# Reading a Nanobody Interface on a Carrier Domain

A serine at the start of a helix, within an Asp-Ser-Leu motif, was the most distinctive residue of this site. The target was a carrier domain-containing protein from Planctomycetota, possibly just one domain of it, and the binder was a nanobody of 119 residues.

Target sequence: MTPSIADAVTTTIRSVLRDTGRDGREITPASVLAADIGLDSLDLAQTIVLLERSLGIDPFRSAPTTGSRPPLRTVSDLIAIYTSALNDSLDHS

Starting nanobody: QVQLQESGGGLVQAGGSLRLSCAASGSSISNYVMGWYRQAPGKLRELVAAISSTGRTLYADSVKGRFTISRDNAKNTVYLQMNSLKAEDTAVYYCNALLISPGGIDSYWGQGTQVTVSS

Folding the sequences together gives this model.
């Protein structure tokens, strides 16, 4: 029913790029978000928002702020963040 | 490293305006994506508006044309001008500072300011 997290991440990044006329970039798990794909910080913030809508998962939800620093360099890093959040949700249902 | 404090919330009649401020301390916000989020009771937090270090803006569809985000890096402050307020805008509004780098995400949140729009 629900697309895989990898598919959701890839589709969302393509959507963000298309909205700003940067469509056509290769997107693989090894792709570096900034250097290979060209996403800036606002693009990534938008990606996170759209992923929350499509997946129902907010791994960055917090008020007040907590000091957590998962790596975020590549597409696979972003996939891992959401995969971890999904697993936590299933474990605590 | 970055501390954020929101102000400017309160009770306002539908159709009215408010201006929220988010004062940052500890570090300059010049390189951060600054954002306003809101959360109503029983709902997930949602993005309202964001502004990049270069001035690019993003708005939720529900607030486009009514809300304006701006930043003043010299004052280390970000603002949300909220016009034509509706009951649906009632929420706690949070400021966020987001720095994305190869080493990961630095994300900082304020404690929130209540906005209540009465019909």
């Amino acid at each position: 029913m629900t697309p895989s997290i990898a598919d959701a991440v890839t589709t969302t990044i393509r959507s963000v790029l298309r909205d700003t006329g940067r469509d056509g970039r290769e997107i693989t798990p090894a792709s570096v978000l900034a250097a290979d794909i060209g996403l800036d910080s606002l693009d990534l913030a938008q990606t996170i928002v759209l992923l929350e809508r499509s997946l129902g998962i907010d791994p960055f939800r917090s008020a007040p702020t907590t000091g957590s620093r998962p790596p975020l360099r590549t597409v696979s890093d972003l996939i891992a963040i959401y995969t971890s959040a999904l697993n936590d949700s299933l474990d605590h249902s | 490293q970055v501390q954020l404090q929101e102000s400017g919330g309160g009770l306002v009649q539908a159709g009215g305006s408010l201006r929220l401020s988010c004062a940052a301390s500890g570090s300059s916000i010049s390189n951060y994506v600054m954002g306003w989020y809101r959360q109503a009771p029983g709902k997930l937090r949602e993005l309202v508006a964001a502004i990049s270090s270069t001035g690019r803006t993003l708005y939720a569809d529900s607030v486009k044309g009514r809300f304006t985000i701006s930043r003043d890096n010299a004052k280390n402050t970000v603002y949300l001008q909220m016009n034509s307020l509706k009951a649906e805008d009632t929420a706690v509004y949070y400021c966020n500072a987001l720095l994305i780098s190869p080493g990961g995400i630095d994300s900082y949140w304020g404690q929130g300011t209540q906005v209540t729009v009465s019909s």

All structures, and all verdicts on whether binding rose, fell or held, were computed rather than measured. Residues were numbered sequentially along each chain, not by an antibody scheme. Each step edited the binder and was compared with the parent sequence, meaning the best design up to that point.

## 1. Pro102Ile

Pro102, in the binder's CDR3 loop, grazed the target's Leu72 and Arg73. The Pro102Ile variant was predicted to associate about as readily as the parent sequence, which was retained. Isoleucine only brushed Leu72, so it probably buried little additional surface.

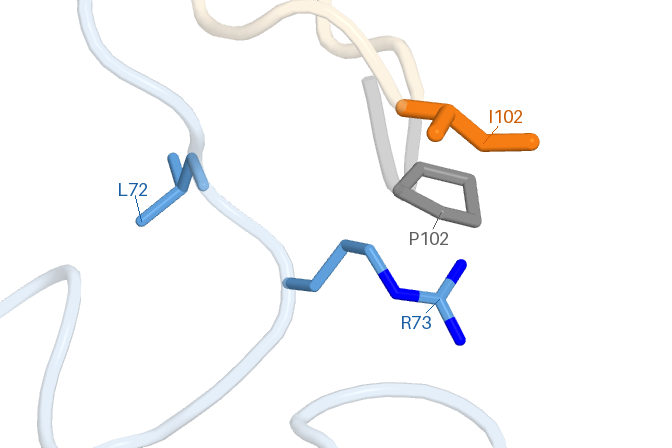
Pro102Ile near the target's Leu72 and Arg73, with the old side chain gray, the new one orange and target residues blue. In every panel, a dashed line is a polar contact in that particular model; the discussion ignores those that don't recur across predictions.

## 2. Ser101Leu

The neighboring Ser101 lightly touched the target's Leu72. In the modelled complex, Ser101Leu was affinity-neutral and was not adopted. Leucine made no lasting target contact, and a hydrophobic side chain offers little without a surface to rest against.

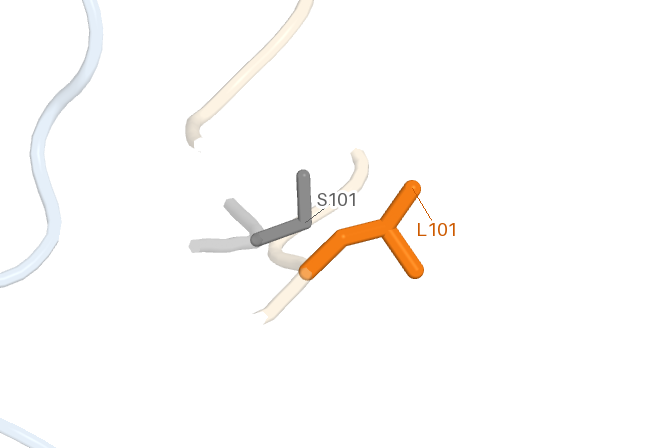
Ser101Leu, with no target residue near enough to be drawn.

## 3. Ser101Gly and Asp106Asn

This step paired Ser101Gly, at the residue grazing the target's Leu72, with Asp106Asn, at a CDR3 residue that packed against the target's Arg69 and formed a salt bridge with it. With both introduced, the predicted complex was essentially no different in strength, and the parent sequence stayed. Neither new residue held a steady contact. The salt bridge therefore seemed dispensable, although Asp106Asn was never tested alone.

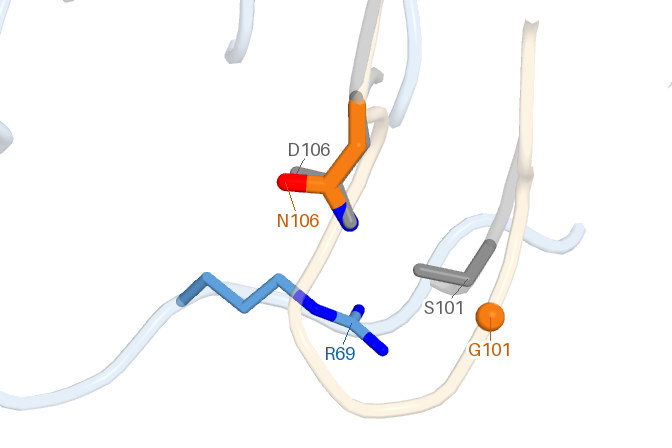
Asp106Asn and Ser101Gly with the target's Arg69, the old binder overlaid on the new pose.

## 4. Thr57Glu

Thr57, in CDR2, sat at the fringe of the target's Leu42. Thr57Glu was a neutral change for predicted binding and was set aside. Glutamate touched Leu42 just as faintly. Elsewhere, the binder's Glu46 gained a salt bridge to the target's Arg53, without evident benefit.

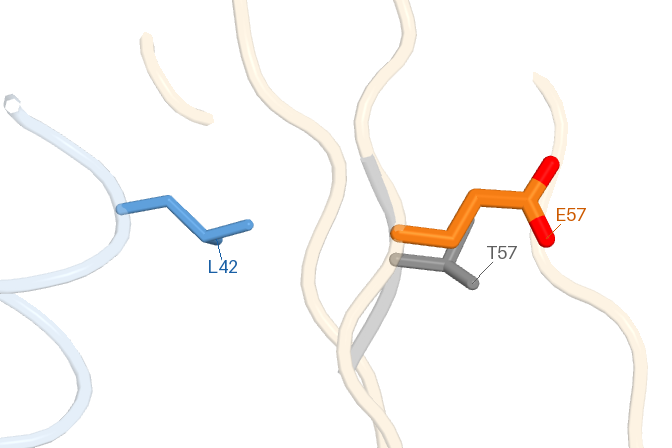
Thr57Glu beside the target's Leu42.

## 5. Gly103Tyr

Gly103 of CDR3 skimmed the target's Pro70 and Pro71. Relative to the parent sequence, Gly103Tyr made the computed interaction neither stronger nor weaker, and it was not kept. The ring brushed the target from Arg69 through Arg73, and the binder's Tyr108 gained a hydrogen bond to that Arg69. Such glancing contact apparently could not substitute for close packing.

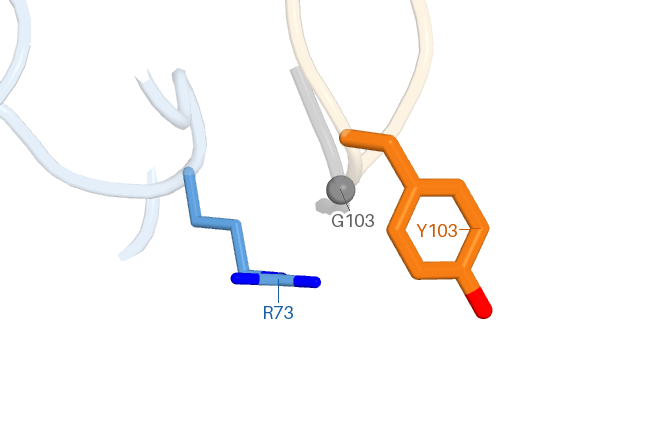
Gly103Tyr near the target's Arg73.

## 6. Gly104Ile

Gly104 made slight contact with the target's Pro70 and Leu72. When the Gly104Ile variant was set against the parent sequence, its predicted binding was practically indistinguishable, so the starting design remained. Isoleucine found no steady partner. Binder positions 101 to 104 thus looked like a tolerant stretch at the edge of the interface.

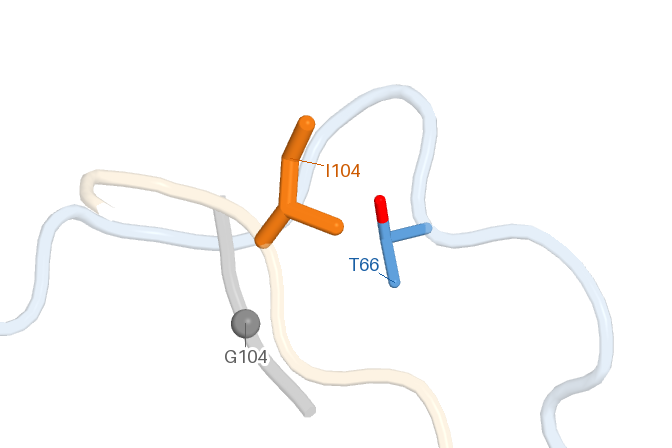
Gly104Ile with the target's Thr66, the old binder overlaid on the new pose.

## 7. Leu98Ile

Leu98, near the base of CDR3, packed against Ala45 on a target helix. The Leu98Ile variant was predicted to associate more readily and became the parent sequence.

Isoleucine kept the Ala45 contact, and the binder's Val33 now reached that alanine too. The binder's Ile105 gained packing against the target's Ile48 and a backbone hydrogen bond to its Arg69. Isoleucine branches closer to the backbone than leucine, and this shape may have let the surrounding residues settle more snugly.

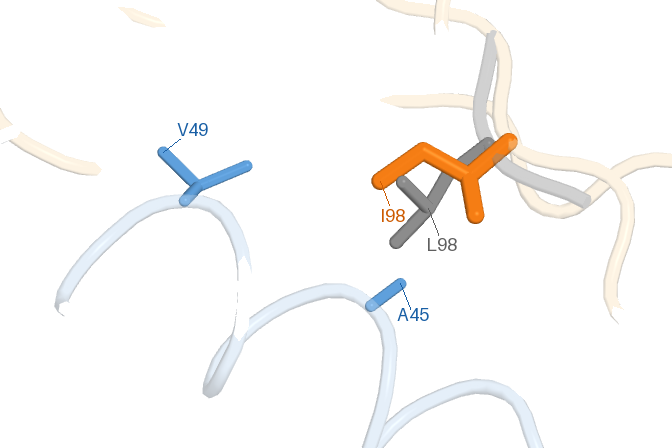
Leu98Ile with the target's Ala45 and Val49, the old binder overlaid on the new pose.

## 8. Ile105Tyr

Besides its backbone bond to the target's Arg69, Ile105 of CDR3 nestled against the target's Ile48, Phe60 and Leu72. Ile105Tyr was computed to reduce affinity and was discarded. The variant could not be placed reliably, so its contacts were unknown. A long ring with a polar tip plausibly fitted this hydrophobic cluster poorly.

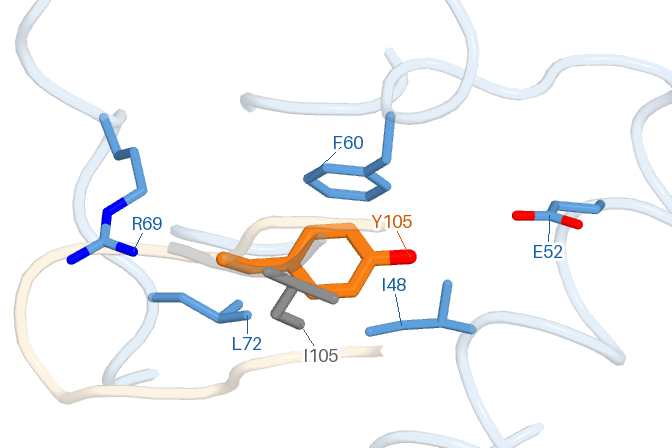
Ile105Tyr among the target's Ile48, Glu52, Phe60, Arg69 and Leu72.

## 9. Arg56Phe

Arg56 of CDR2 formed salt bridges with the target's Asp40 and Asp43 and packed on its Leu42, though it also lay near the like-charged Arg22. When Arg56Phe was introduced, the predicted complex was much weaker, and the edit was dropped. No trustworthy binding arrangement emerged. Phenylalanine cannot pair with aspartates, and that loss probably outweighed any relief from repulsion by Arg22.

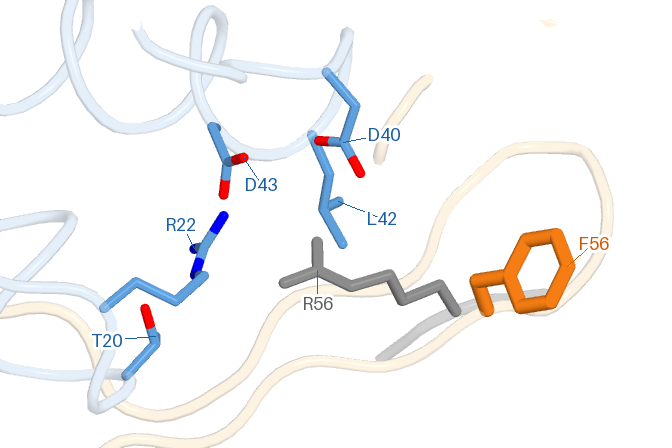
Arg56Phe with the target's Thr20, Arg22, Asp40, Leu42 and Asp43.

## 10. Ser107His

Ser107, late in CDR3, rested on the target's Phe60, and their backbones shared a hydrogen bond. Introduced into this binder, Ser107His was a large improvement for predicted binding and was carried forward.

Histidine still packed on Phe60 but also packed against the target's Asp58 and hydrogen-bonded to it. A flat, polar ring likely suited a spot where an aromatic and an acidic residue met. Elsewhere, the binder's Gly103 gained a backbone hydrogen bond to the target's Arg69, and the target's Leu42 exchanged contact with the binder's Leu58 for contact with its Ser52.

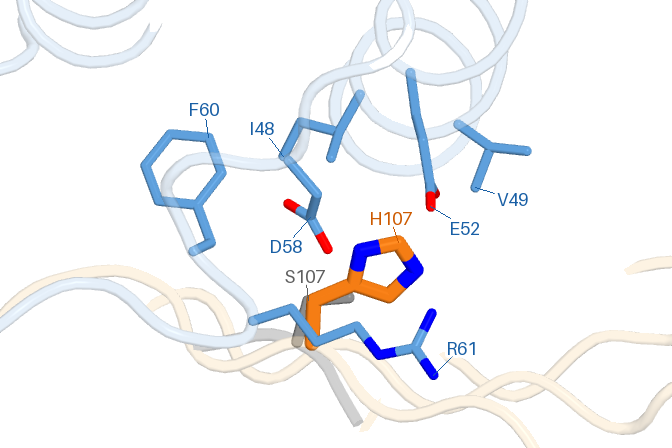
Ser107His with the target's Ile48, Val49, Glu52, Asp58, Phe60 and Arg61.

## 11. His107Val

His107 now engaged the target's Asp58 and Phe60. Relative to the parent sequence, His107Val made the modelled interaction far weaker, so histidine stayed. Valine retained only the Phe60 packing. The binder also lost Gly103's bond to the target's Arg69 and a contact that Ile98 had been making with the target's Ile48. Hydrophobic contact alone seemed insufficient here.

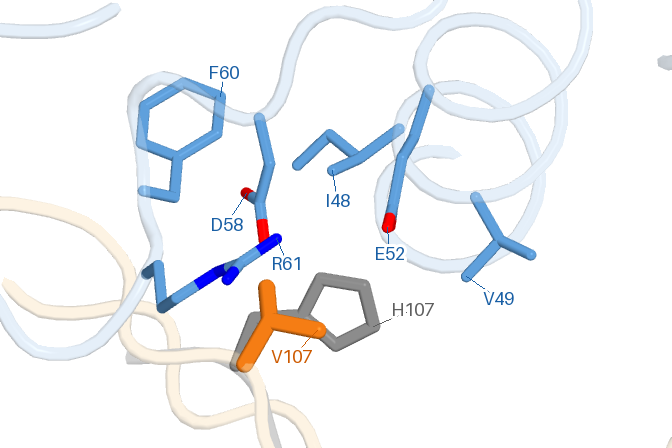
His107Val with the target's Ile48, Val49, Glu52, Asp58, Phe60 and Arg61.

## 12. Ser52Ile

The binder's Ser52, in CDR2, lay against the target's Leu42. Set against the parent sequence, the Ser52Ile variant showed far inferior predicted binding and was rejected. Isoleucine still packed on Leu42, while the binder's Ile98 lost the target's Ile48. The extra bulk may have nudged the binder out of position, but the contacts did not fully explain so large a drop.

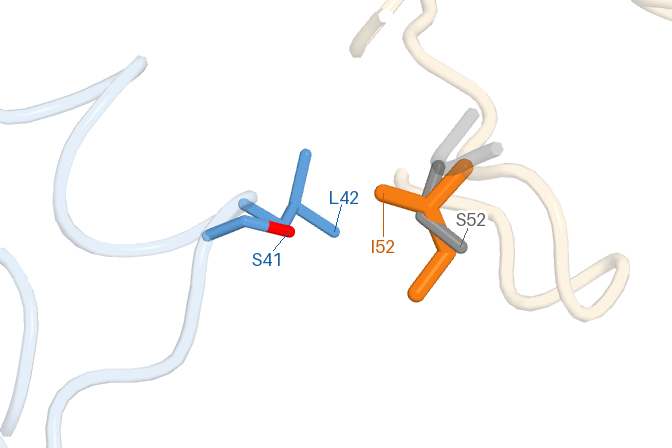
Ser52Ile beside the target's Ser41 and Leu42.

## 13. Ser53Asp and Thr57Tyr

Two CDR2 edits came together: Ser53Asp, where serine had no stable target contact, and Thr57Tyr, where threonine grazed the target's Leu42. The variant was predicted to associate more readily, and both edits entered the parent sequence.

The binder's Asp53 hydrogen-bonded to the target's Ser41, the motif serine, while Tyr57 only brushed Leu42. The gain came despite the binder's Ser52 losing Leu42 and its Arg56 again approaching the target's Arg22. A carboxylate is a good acceptor for a serine hydroxyl, making the new bond a plausible contributor, but neither edit was tested alone.

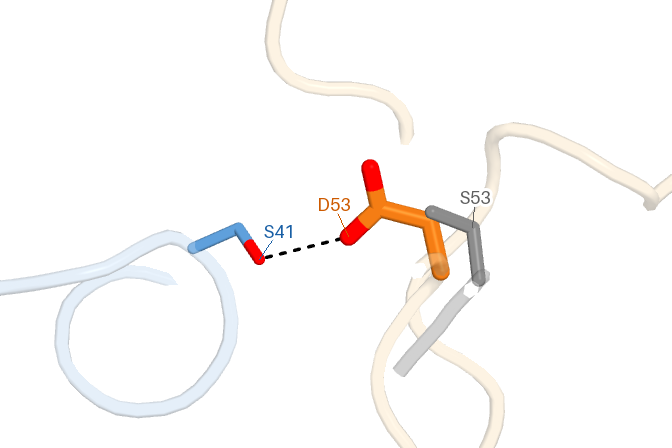
Ser53Asp beside the target's Ser41.

## 14. Ile98Met and Ile105Val

Ile98Met replaced a residue packed on the target's Ala45 and Ile48, and Ile105Val shortened the one against its Ile48, Phe60 and Leu72. Together they were predicted to reduce affinity, and neither was kept.

Methionine preserved both contacts, and the binder's Ile100 gained the target's Ala45. Valine kept the backbone bond to the target's Arg69 but no longer reached Leu72. An underfilled cluster or methionine's greater flexibility could have been responsible.

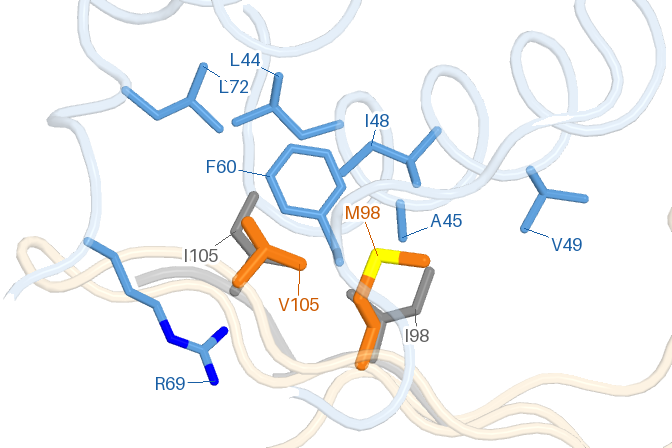
Ile105Val and Ile98Met with the target's Leu44, Ala45, Ile48, Val49, Phe60, Arg69 and Leu72.

## 15. His107Arg

In the parent sequence, His107 packed on the target's Asp58 and Phe60, hydrogen-bonding to the former and, through the backbone, to the latter. With His107Arg introduced, the computed complex was much weaker, and histidine was retained.

Arginine formed salt bridges with the target's Glu52 and Asp58 and packed on its Ile48 and Asp58, but gave up Phe60. The binder's Tyr37 also lost a hydrogen bond to the target's Gln46. Serine and valine had held Phe60 without Asp58, and arginine did the reverse, suggesting that histidine's advantage lay in engaging both.

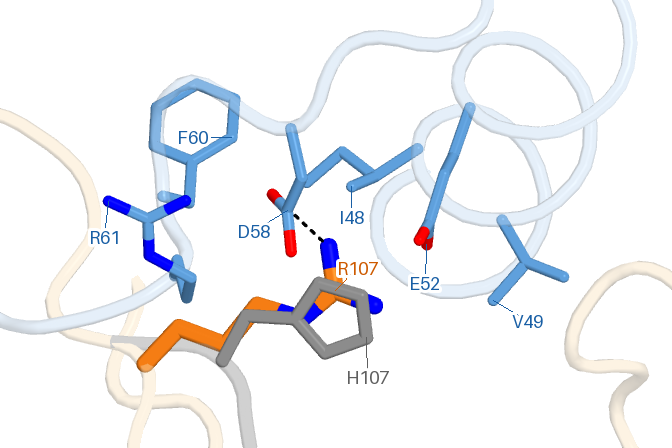
His107Arg with the target's Ile48, Val49, Glu52, Asp58, Phe60 and Arg61.

## 16. Ile100Tyr

Ile100 of CDR3 packed against the target's Ser41 and Leu44. Ile100Tyr was a setback for predicted binding and was not adopted. Tyrosine kept Leu44 but lost Ser41, perhaps because a flat ring followed the start of this helix less closely than a compact branched chain.

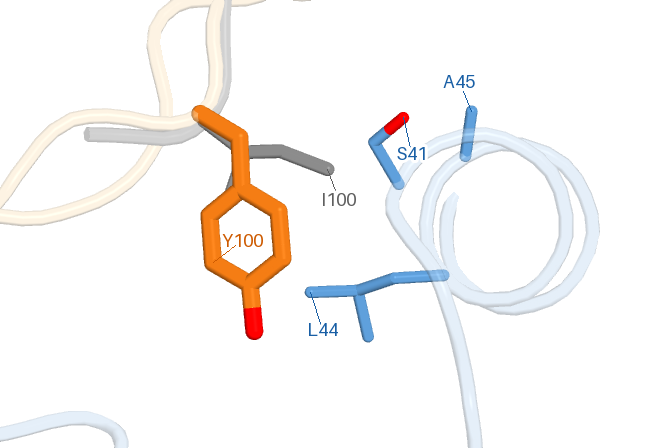
Ile100Tyr with the target's Ser41, Leu44 and Ala45.

## What the target wants from a binder

The best design came from step 13 and carried Ser53Asp, Thr57Tyr, Leu98Ile and Ser107His. It was predicted to bind far better than the starting nanobody, with moderate confidence in the modelled interface.

Final nanobody: QVQLQESGGGLVQAGGSLRLSCAASGSSISNYVMGWYRQAPGKLRELVAAISDTGRYLYADSVKGRFTISRDNAKNTVYLQMNSLKAEDTAVYYCNAILISPGGIDHYWGQGTQVTVSS

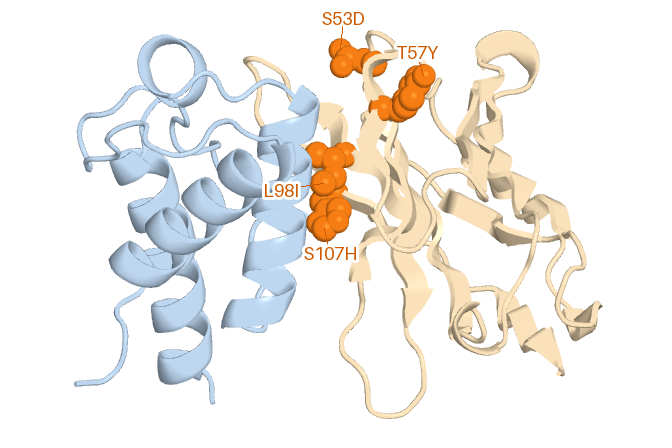
The whole final complex, with the target pale blue, the binder pale orange and side chains that differ from the start as orange spheres.

The predictions favored isoleucine at binder positions 98, 100 and 105, covering the target's Ser41, Leu44, Ala45, Ile48, Phe60 and Leu72. Around that core they favored arginine at 56 for the target's Asp40 and Asp43, histidine at 107 for its Asp58 and Phe60, and a small residue at 52. Aspartate at 53, facing the target's Ser41, was supported only together with tyrosine at 57. The binder's Val33 and framework residues, including Tyr37, Arg45 and Trp109, also made contacts but were never varied.

The predictions argued against tyrosine at 100 or 105, added bulk at 52, loss of the charge at 56, and a residue at 107 that served only one of its partners. Larger side chains at 101 to 104 brought no predicted gain, and new salt bridges were no guarantee of one. What the models favored most was a close aliphatic fit bordered by well-placed polar groups.